Mutating an antibody Fv against ribosomal protein bL17

The target is bacterial large ribosomal subunit protein bL17: MRHRKAGRKFGRRTNPRKNLFRNLAVSLILHERMTTTLAKAKTIQPIVERLVTLAREDTDHHRRLAWAQLGDQRAVAKLFDVIAPRFVGQPGGYTRIYRIGQRRGDGAPLALIEFVA

The starting binder, with heavy (HC) and light (LC) chains each numbered sequentially: VH: EVQLQESGPSLVKPSQTLSLTCSVTGDSISLHFWSWIRKFPGNKLEYMGYILDPELIIYHPSLKSRISITRDTSKNQYYLQLNSVTTEDTATYYCARYNSAYWGQGTSVTVSS VL: DIVLTQSPATLSVTPGDSVSLSCRASQSVGRLNHWYQQKSHESPRLLIKYANQLASGIPSRFSGSGSGTDFTLSINSVETEDFGMYFCQQLYKEPPTFGGGTKLEIK

The predicted pose of the binder on its target:
Amino acid sequence: MRHRKAGRKFGRRTNPRKNLFRNLAVSLILHERMTTTLAKAKTIQPIVERLVTLAREDTDHHRRLAWAQLGDQRAVAKLFDVIAPRFVGQPGGYTRIYRIGQRRGDGAPLALIEFVA
Amino acid sequence: EVQLQESGPSLVKPSQTLSLTCSVTGDSISLHFWSWIRKFPGNKLEYMGYILDPELIIYHPSLKSRISITRDTSKNQYYLQLNSVTTEDTATYYCARYNSAYWGQGTSVTVSS
Amino acid sequence: DIVLTQSPATLSVTPGDSVSLSCRASQSVGRLNHWYQQKSHESPRLLIKYANQLASGIPSRFSGSGSGTDFTLSINSVETEDFGMYFCQQLYKEPPTFGGGTKLEIK
Repeated sequence: MRHRKAGRKFGRRTNPRKNLFRNLAVSLILHERMTTTLAKAKTIQPIVERLVTLAREDTDHHRRLAWAQLGDQRAVAKLFDVIAPRFVGQPGGYTRIYRIGQRRGDGAPLALIEFVA
Repeated sequence: EVQLQESGPSLVKPSQTLSLTCSVTGDSISLHFWSWIRKFPGNKLEYMGYILDPELIIYHPSLKSRISITRDTSKNQYYLQLNSVTTEDTATYYCARYNSAYWGQGTSVTVSS
Repeated sequence: DIVLTQSPATLSVTPGDSVSLSCRASQSVGRLNHWYQQKSHESPRLLIKYANQLASGIPSRFSGSGSGTDFTLSINSVETEDFGMYFCQQLYKEPPTFGGGTKLEIK
């Protein structure tokens, strides 16, 4: 059993890690570049690139699949109308990660991830 | 079928604000980016700007100081305001869904005393 | 801004001729080039998207080619309904820009 709607049930709490990566993917799509830890950038890169591949063919079905992963209509609109069209005819390599230093405090590696124009 | 229709005044005096409405049917304006384009006498086309929502708007740099594009999702309409018009703003104005084949039929606007 | 230069400005042909229209960008736009047709008193009609993809409902006598800075619209065997203005567009860099147009007219 599980979705609440919380309410009747159900359901269930969303996995906090999934929400983090969903929010990071949304941020990258909306801003087209962002700074984060290297580990987070490497985790979201394949997620976002699969979404670009999905969005290269613009159908209602594909928009619904992207909505299910992103949960953000602004990100879906930008992915389909603006970002994915830039990559027509290109089977991959839509983003690039640059290592840009270390975070103060814990020394975690920092990275810039962006869409390759 | 997605249809767009421009409406607004056909004549505006210099220094006034040009205000146009685009009414969209067959699609929800919250799901796409929406554009204003104009064609001057002499067949020059200019992309004026496009909007998804109030935080995601792109304007042509030459118009930034006097253009505003807004929307009303409850009416499924989006709008152009162009302040401080001159005779050089005389053009046919089109609304269009960004990066698509869906265009309005255009509305002719003359700026004249 | 990316400037698109279209040539020739005017092209006079007889129906049945095959023609090519040129669009040159001031910097690379990859394949983000569209072609539009516009007849008098009509809105622009999308013909070619992404340099070489025929838009829905457009006759196969239209084709596009090119990438980077140089783009061509080809019309194989011009028909009488093809006369009018032709514009190229780039969507690579904001703001999107159009070329100055080529007028295709009857000889």

All structures here are computer models, and the effects on binding are predicted from them rather than measured.

Step 1. Would leucine in place of HC Phe33 make predicted binding worse or better?

Result: Worse. In CDR-H1, phenylalanine rests against target Ala77, Lys78, Asp81 and Val82, and its backbone hydrogen-bonds to Asp81. Leucine loses that bond and the Lys78 contact, suggesting that it fills this helical surface less well.

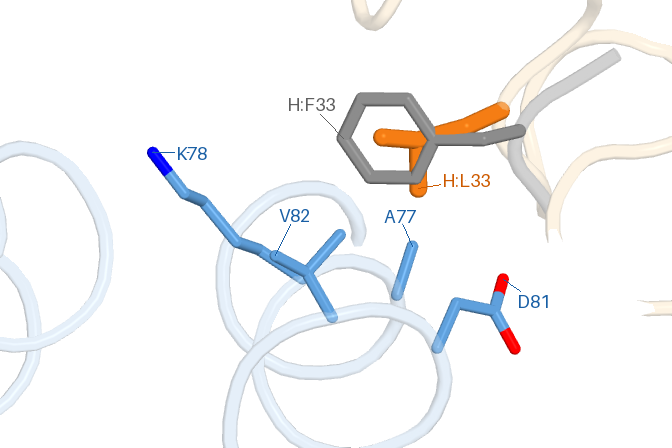
Leucine (orange) in place of HC Phe33 (gray), with target Ala77, Lys78, Asp81 and Val82 (blue). Here and below, any dashes link polar atoms that lie close in one sampled model; the text counts only contacts that most of the models share.

Step 2. Would arginine in place of LC Gly30 be expected to give better or worse binding than the template, the best design so far?

Result: Better. Glycine in CDR-L1 has no steady partner, whereas arginine hydrogen-bonds to the backbone of target Ala117. LC Tyr92 also gains packing and a hydrogen bond there, so the benefit may come from a wider interface. This variant becomes the template.

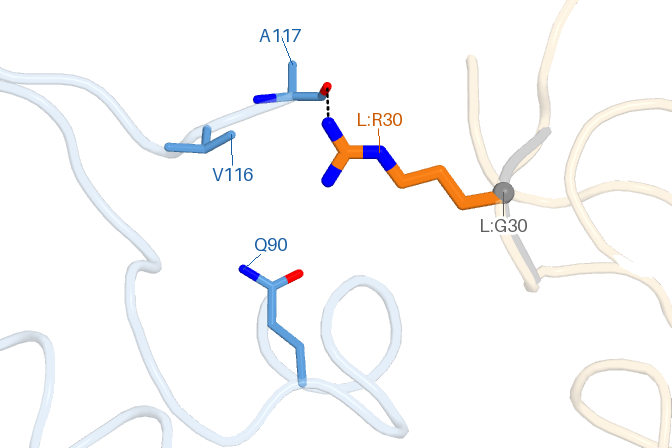
Arginine in place of LC Gly30, with target Gln90, Val116 and Ala117.

Step 3. How does tyrosine in place of HC Phe33 affect modelled recognition of the target?

Result: Recognition suffers. Tyrosine keeps phenylalanine's contacts with target Lys78, Asp81 and Val82, so local contacts do not explain the cost of the added hydroxyl. Elsewhere, LC Tyr92 loses its hydrogen bond to target Ala117.

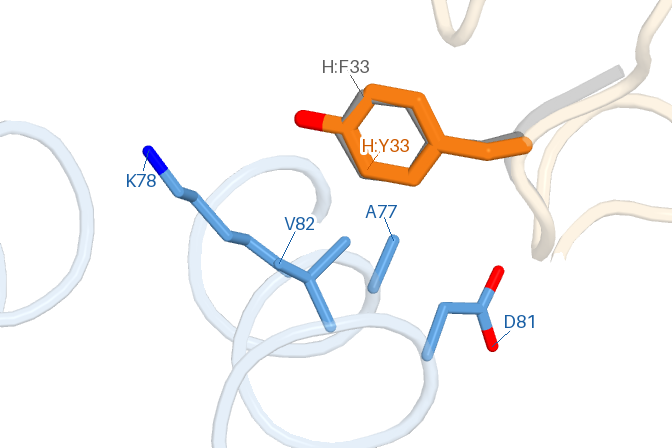
Tyrosine in place of HC Phe33, with target Ala77, Lys78, Asp81 and Val82.

Step 4. True or false: with phenylalanine in place of HC Leu56, the binder is predicted to hold less tightly than the template.

Result: True, far less tightly. This CDR-H2 leucine lies against target Arg74. Phenylalanine keeps that contact and reaches target Leu30, but the bond from LC Tyr92 to target Ala117 disappears. The larger ring may shift how the binder sits.

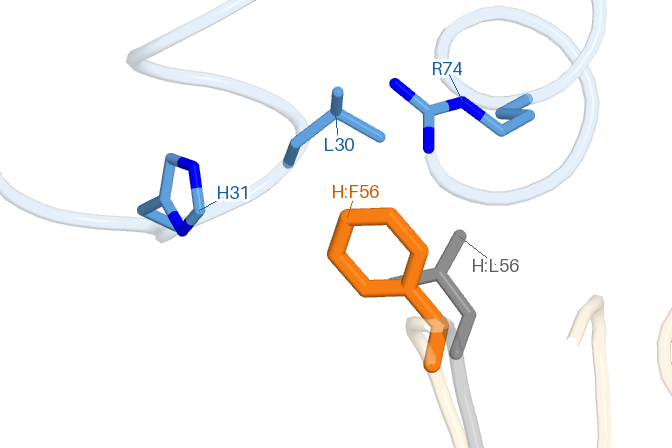
Phenylalanine in place of HC Leu56, with target Leu30, His31 and Arg74.

Step 5. Hypothetically, would arginine in place of HC His32 worsen or improve computed binding?

Result: It worsens. The CDR-H1 histidine touches and hydrogen-bonds to target Asp81. Arginine instead forms a salt bridge with target Asp58 and approaches target Arg63, which loses its bond to the HC Leu31 backbone. Lost bonds and repulsion between positive charges probably outweigh the new bridge.

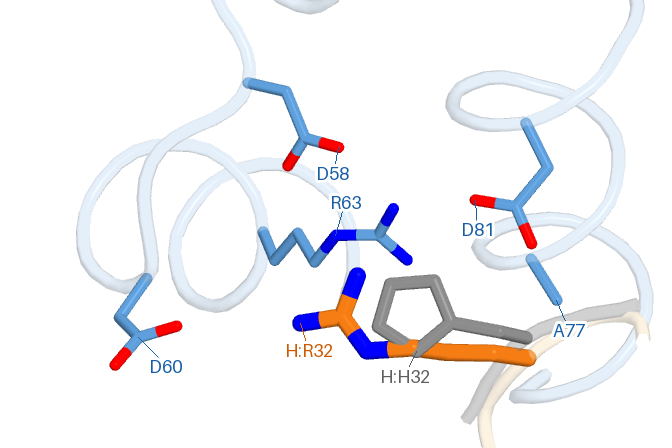
Arginine in place of HC His32, with target Asp58, Arg63 and Asp81.

Step 6. Is a variant with tyrosine in place of LC Leu32 predicted to bind better or worse than the template?

Result: Much worse. Like the CDR-L1 leucine, tyrosine sits against target Pro85 and Arg86, and it adds hydrogen bonds to the target backbone at Arg86 and Phe87. However, LC Tyr92 loses its bond to target Ala117. Accommodating the ring may cost more than the new bonds repay.

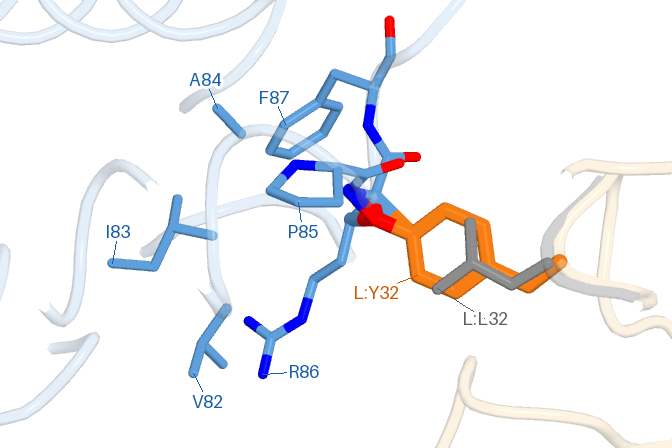
Tyrosine in place of LC Leu32, with target Pro85, Arg86 and Phe87.

Step 7. What happens to predicted recognition with tyrosine in place of LC Leu32 and aspartate in place of LC Tyr50?

Result: It suffers greatly. The original residues together cover target Pro85, Arg86 and Val88. The variant cannot be placed reliably, so its contacts are unknown, though a charged aspartate seems poorly suited to a proline and valine surface.

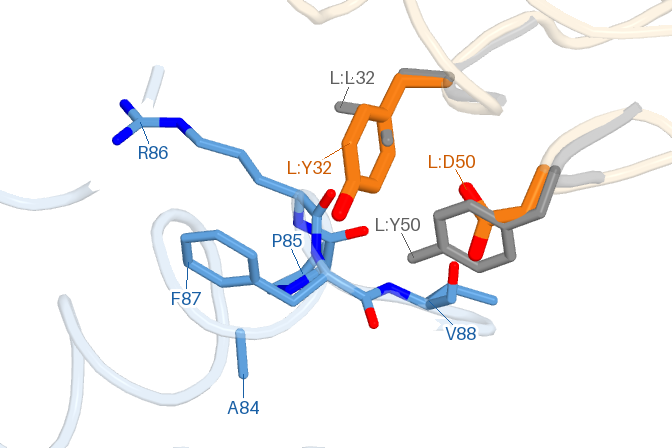
Tyrosine in place of LC Leu32 and aspartate in place of LC Tyr50, overlaid on the template's pose, with target Pro85, Arg86 and Val88.

Step 8. True or false: tryptophan in place of LC Tyr50, with valine in place of LC Tyr92, weakens predicted binding.

Result: True. Tryptophan in CDR-L2 preserves the packing against target Pro85 and Val88, but valine in CDR-L3 gives up tyrosine's contact and hydrogen bond with target Ala117. That loss is a plausible cause, although neither mutation is tested alone.

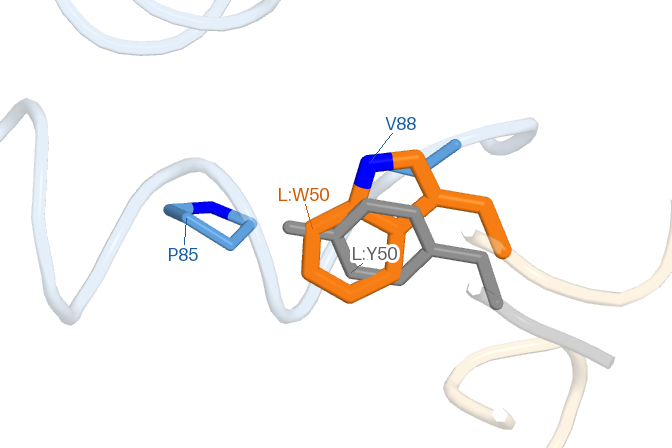
Tryptophan in place of LC Tyr50, with target Pro85 and Val88.

Step 9. Would tryptophan in place of HC Glu55, plus phenylalanine in place of LC Leu32, make modelled binding worse or better?

Result: Far worse. The CDR-H2 glutamate forms a salt bridge with target Arg74, which neutral tryptophan only grazes. Phenylalanine retains target Arg86 but loses Pro85, and LC Tyr92 leaves target Ala117. Either mutation could be responsible, or both.

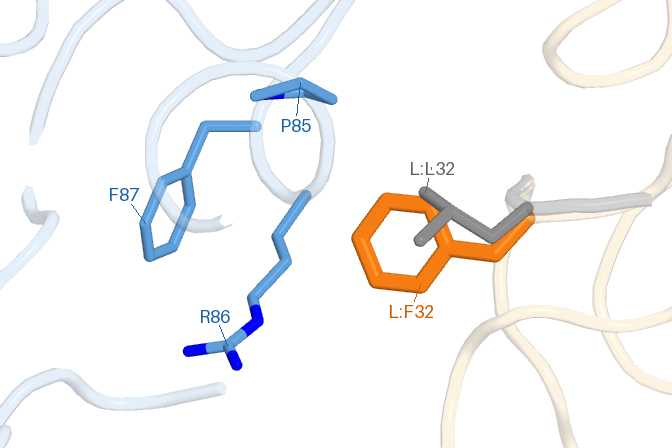
Phenylalanine in place of LC Leu32, with target Pro85, Arg86 and Phe87.

Step 10. With serine in place of HC His32, is binding expected to be better or worse than the template's?

Result: Much worse. Serine seems too short to replace histidine's hydrogen bond and packing, scarcely reaching target Asp81. The neighboring backbone bonds, from HC Leu31 to target Arg63 and from HC Phe33 to target Asp81, also vanish.

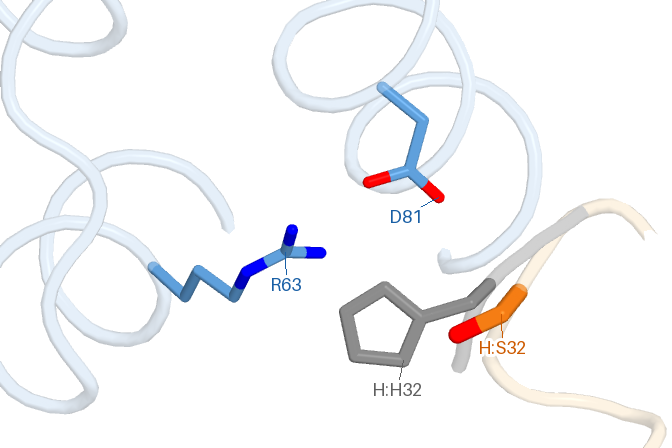
Serine in place of HC His32, with target Arg63 and Asp81.

Step 11. What does valine in place of HC Ser30 do to predicted recognition?

Result: Recognition improves. Both residues merely brush target Gln73, so the contacts offer no explanation. Branched valine might help shape CDR-H1. It joins LC Arg30 in the template.

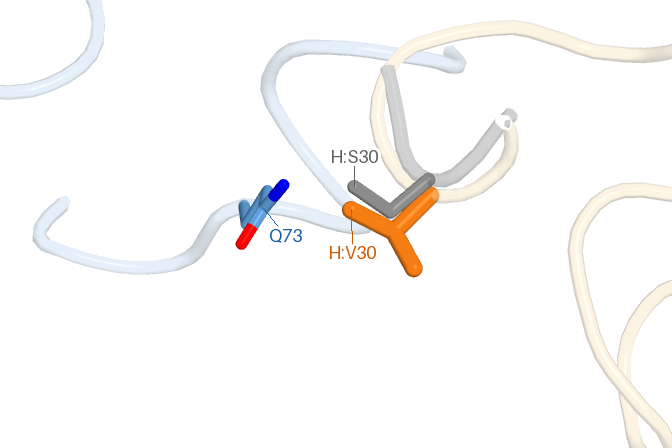
Valine in place of HC Ser30, with target Gln73.

Step 12. True or false: threonine in place of HC Asp53, with isoleucine in place of HC Leu56, loosens computed binding.

Result: True, by a wide margin. Both CDR-H2 positions still touch target Arg74, but neutral threonine cannot keep aspartate's salt bridge. HC Glu55 loses its bridge too, and HC His32 releases target Asp81. Lost charge pairing probably matters, though the two mutations' effects cannot be separated.

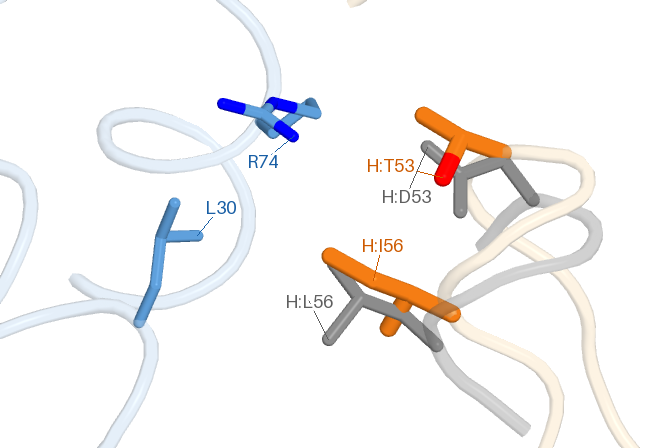
Threonine in place of HC Asp53 and isoleucine in place of HC Leu56, with target Leu30 and Arg74.

Step 13. Would glycine in place of HC Leu52, plus phenylalanine in place of LC Leu32, worsen or improve predicted binding?

Result: It worsens sharply. Lacking a side chain, glycine abandons leucine's packing against target Arg74 and Ala77, and HC Leu56 also parts from that arginine. Phenylalanine keeps contact with target Pro85 and Arg86. A gap at CDR-H2 and added bulk in CDR-L1 may both contribute.

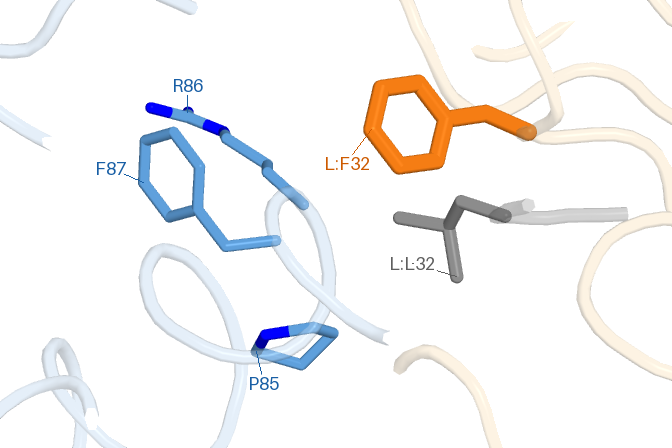
Phenylalanine in place of LC Leu32, with target Pro85, Arg86 and Phe87.

Step 14. Now that the template carries HC Val30, would phenylalanine in place of HC Leu56 give better or worse modelled binding?

Result: Far worse again. The ring adds target Leu30 and His31 to leucine's contact with Arg74, while LC Tyr92 comes away from target Arg86. As in step 4, extra bulk here appears to disturb the light chain's fit.

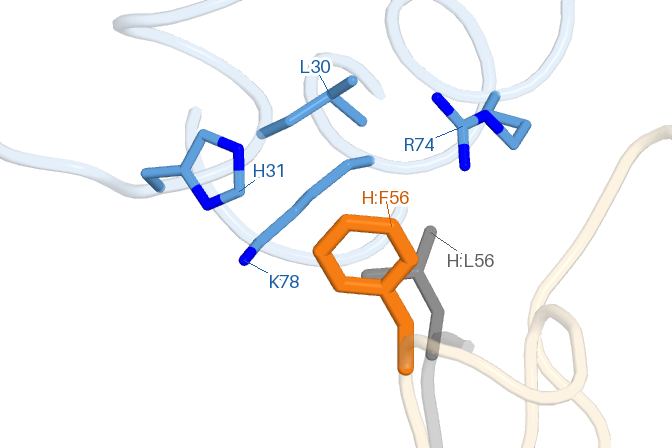
Phenylalanine in place of HC Leu56, with target Leu30, His31, Arg74 and Lys78.

Step 15. How does arginine in place of HC His32 affect predicted recognition in the current template?

Result: Recognition suffers badly. Arginine again trades target Asp81 for a salt bridge with Asp58, now pressing against the target's positively charged Arg63. LC Arg30 also loses a hydrogen bond to target Gln90, and LC Leu32 leaves target Pro85. Together with step 10, this suggests that holding target Asp81 is important.

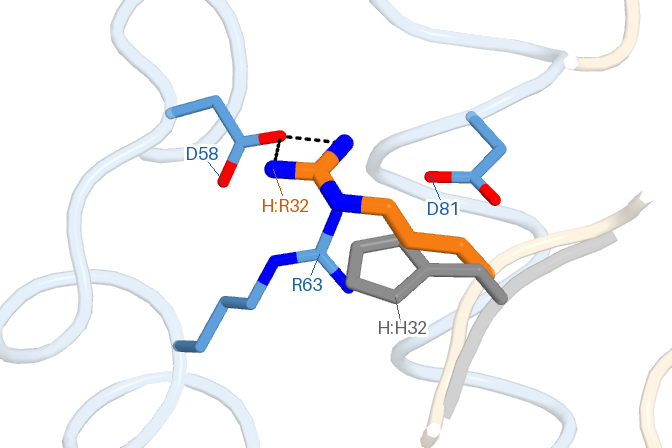
Arginine in place of HC His32, with target Asp58, Arg63 and Asp81.

Step 16. True or false: proline in place of LC Arg30, with glycine in place of LC Gln53, is expected to weaken binding.

Result: False; predicted binding is tighter. Arginine's hydrogen bond to target Gln90 and glutamine's glancing contact with target Val88 both go, and neither replacement steadily touches the target. Meanwhile, LC Arg31 settles against target Val88. Rigid proline or flexible glycine may reposition the loops, but neither can be credited alone. Both enter the template.

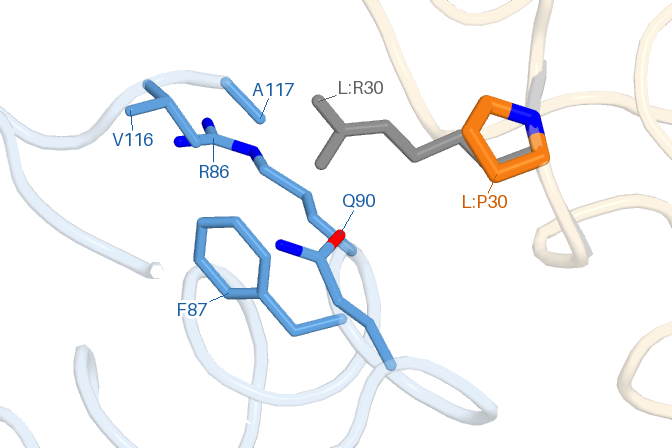
Proline in place of LC Arg30, with target Arg86, Gln90 and Ala117.

Step 17. Would glycine in place of HC Val30, plus lysine in place of HC Tyr98, make computed binding worse or better?

Result: Far worse. Tyrosine in CDR-H3 covers target Asp81 and Val82, while lysine keeps only Val82. HC His32 also loses its hold on target Asp81, although HC Asn99 gains a bond to that residue's backbone. Glycine, like valine, just skims target Gln73. Losing the ring and loosening CDR-H1 could both matter.

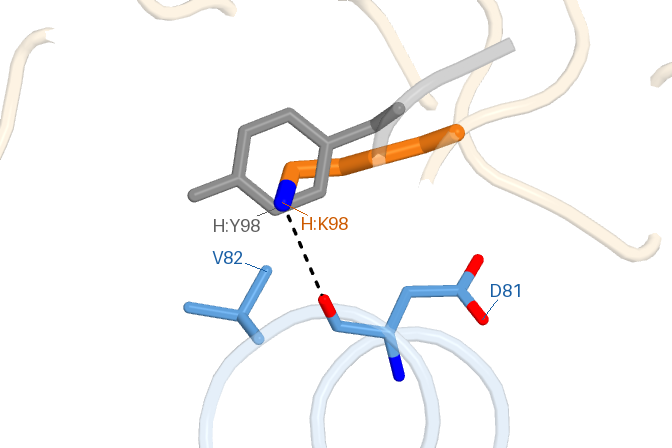
Lysine in place of HC Tyr98, with target Asp81 and Val82.

The best design comes from step 16, with valine in place of HC Ser30, proline in place of LC Gly30 and glycine in place of LC Gln53. Its interface is modelled with confidence, and it is predicted to bind far better than the starting binder.

Its sequence is: VH: EVQLQESGPSLVKPSQTLSLTCSVTGDSIVLHFWSWIRKFPGNKLEYMGYILDPELIIYHPSLKSRISITRDTSKNQYYLQLNSVTTEDTATYYCARYNSAYWGQGTSVTVSS VL: DIVLTQSPATLSVTPGDSVSLSCRASQSVPRLNHWYQQKSHESPRLLIKYANGLASGIPSRFSGSGSGTDFTLSINSVETEDFGMYFCQQLYKEPPTFGGGTKLEIK

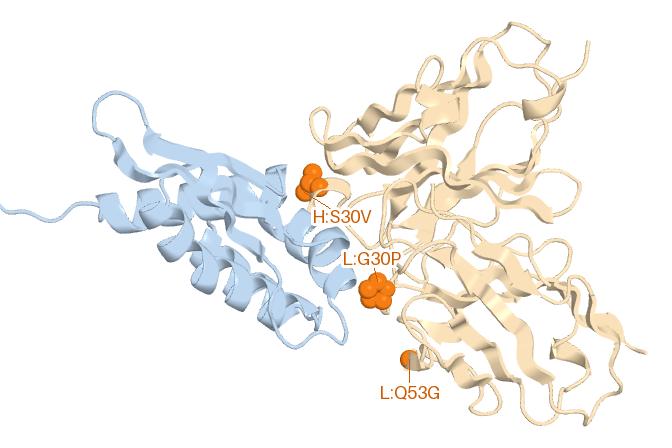
The whole complex, with the target pale blue, the binder pale orange and side chains that differ from the start as orange spheres.

Against this target, the predictions favor acidic side chains at HC 53 and 55 and leucines at HC 52 and 56, all surrounding target Arg74. They favor HC His32 hydrogen-bonding to target Asp81, with the aromatic rings of HC Phe33 and Tyr98 covering target Asp81 and Val82. LC Arg31, Leu32, Tyr50 and Tyr92 extend the packing across target Pro85, Arg86, Val88 and Ala117. Several of these preferences rest only on paired mutations or modelled contacts.

The predictions disfavor aromatic rings at HC 56 or LC 32, leucine or tyrosine at HC 33, and arginine or serine at HC 32, even when new contacts form. The predicted gains come at the edge of the interface, from valine at HC 30 and from proline at LC 30 paired with glycine at LC 53, with the central side chains left intact.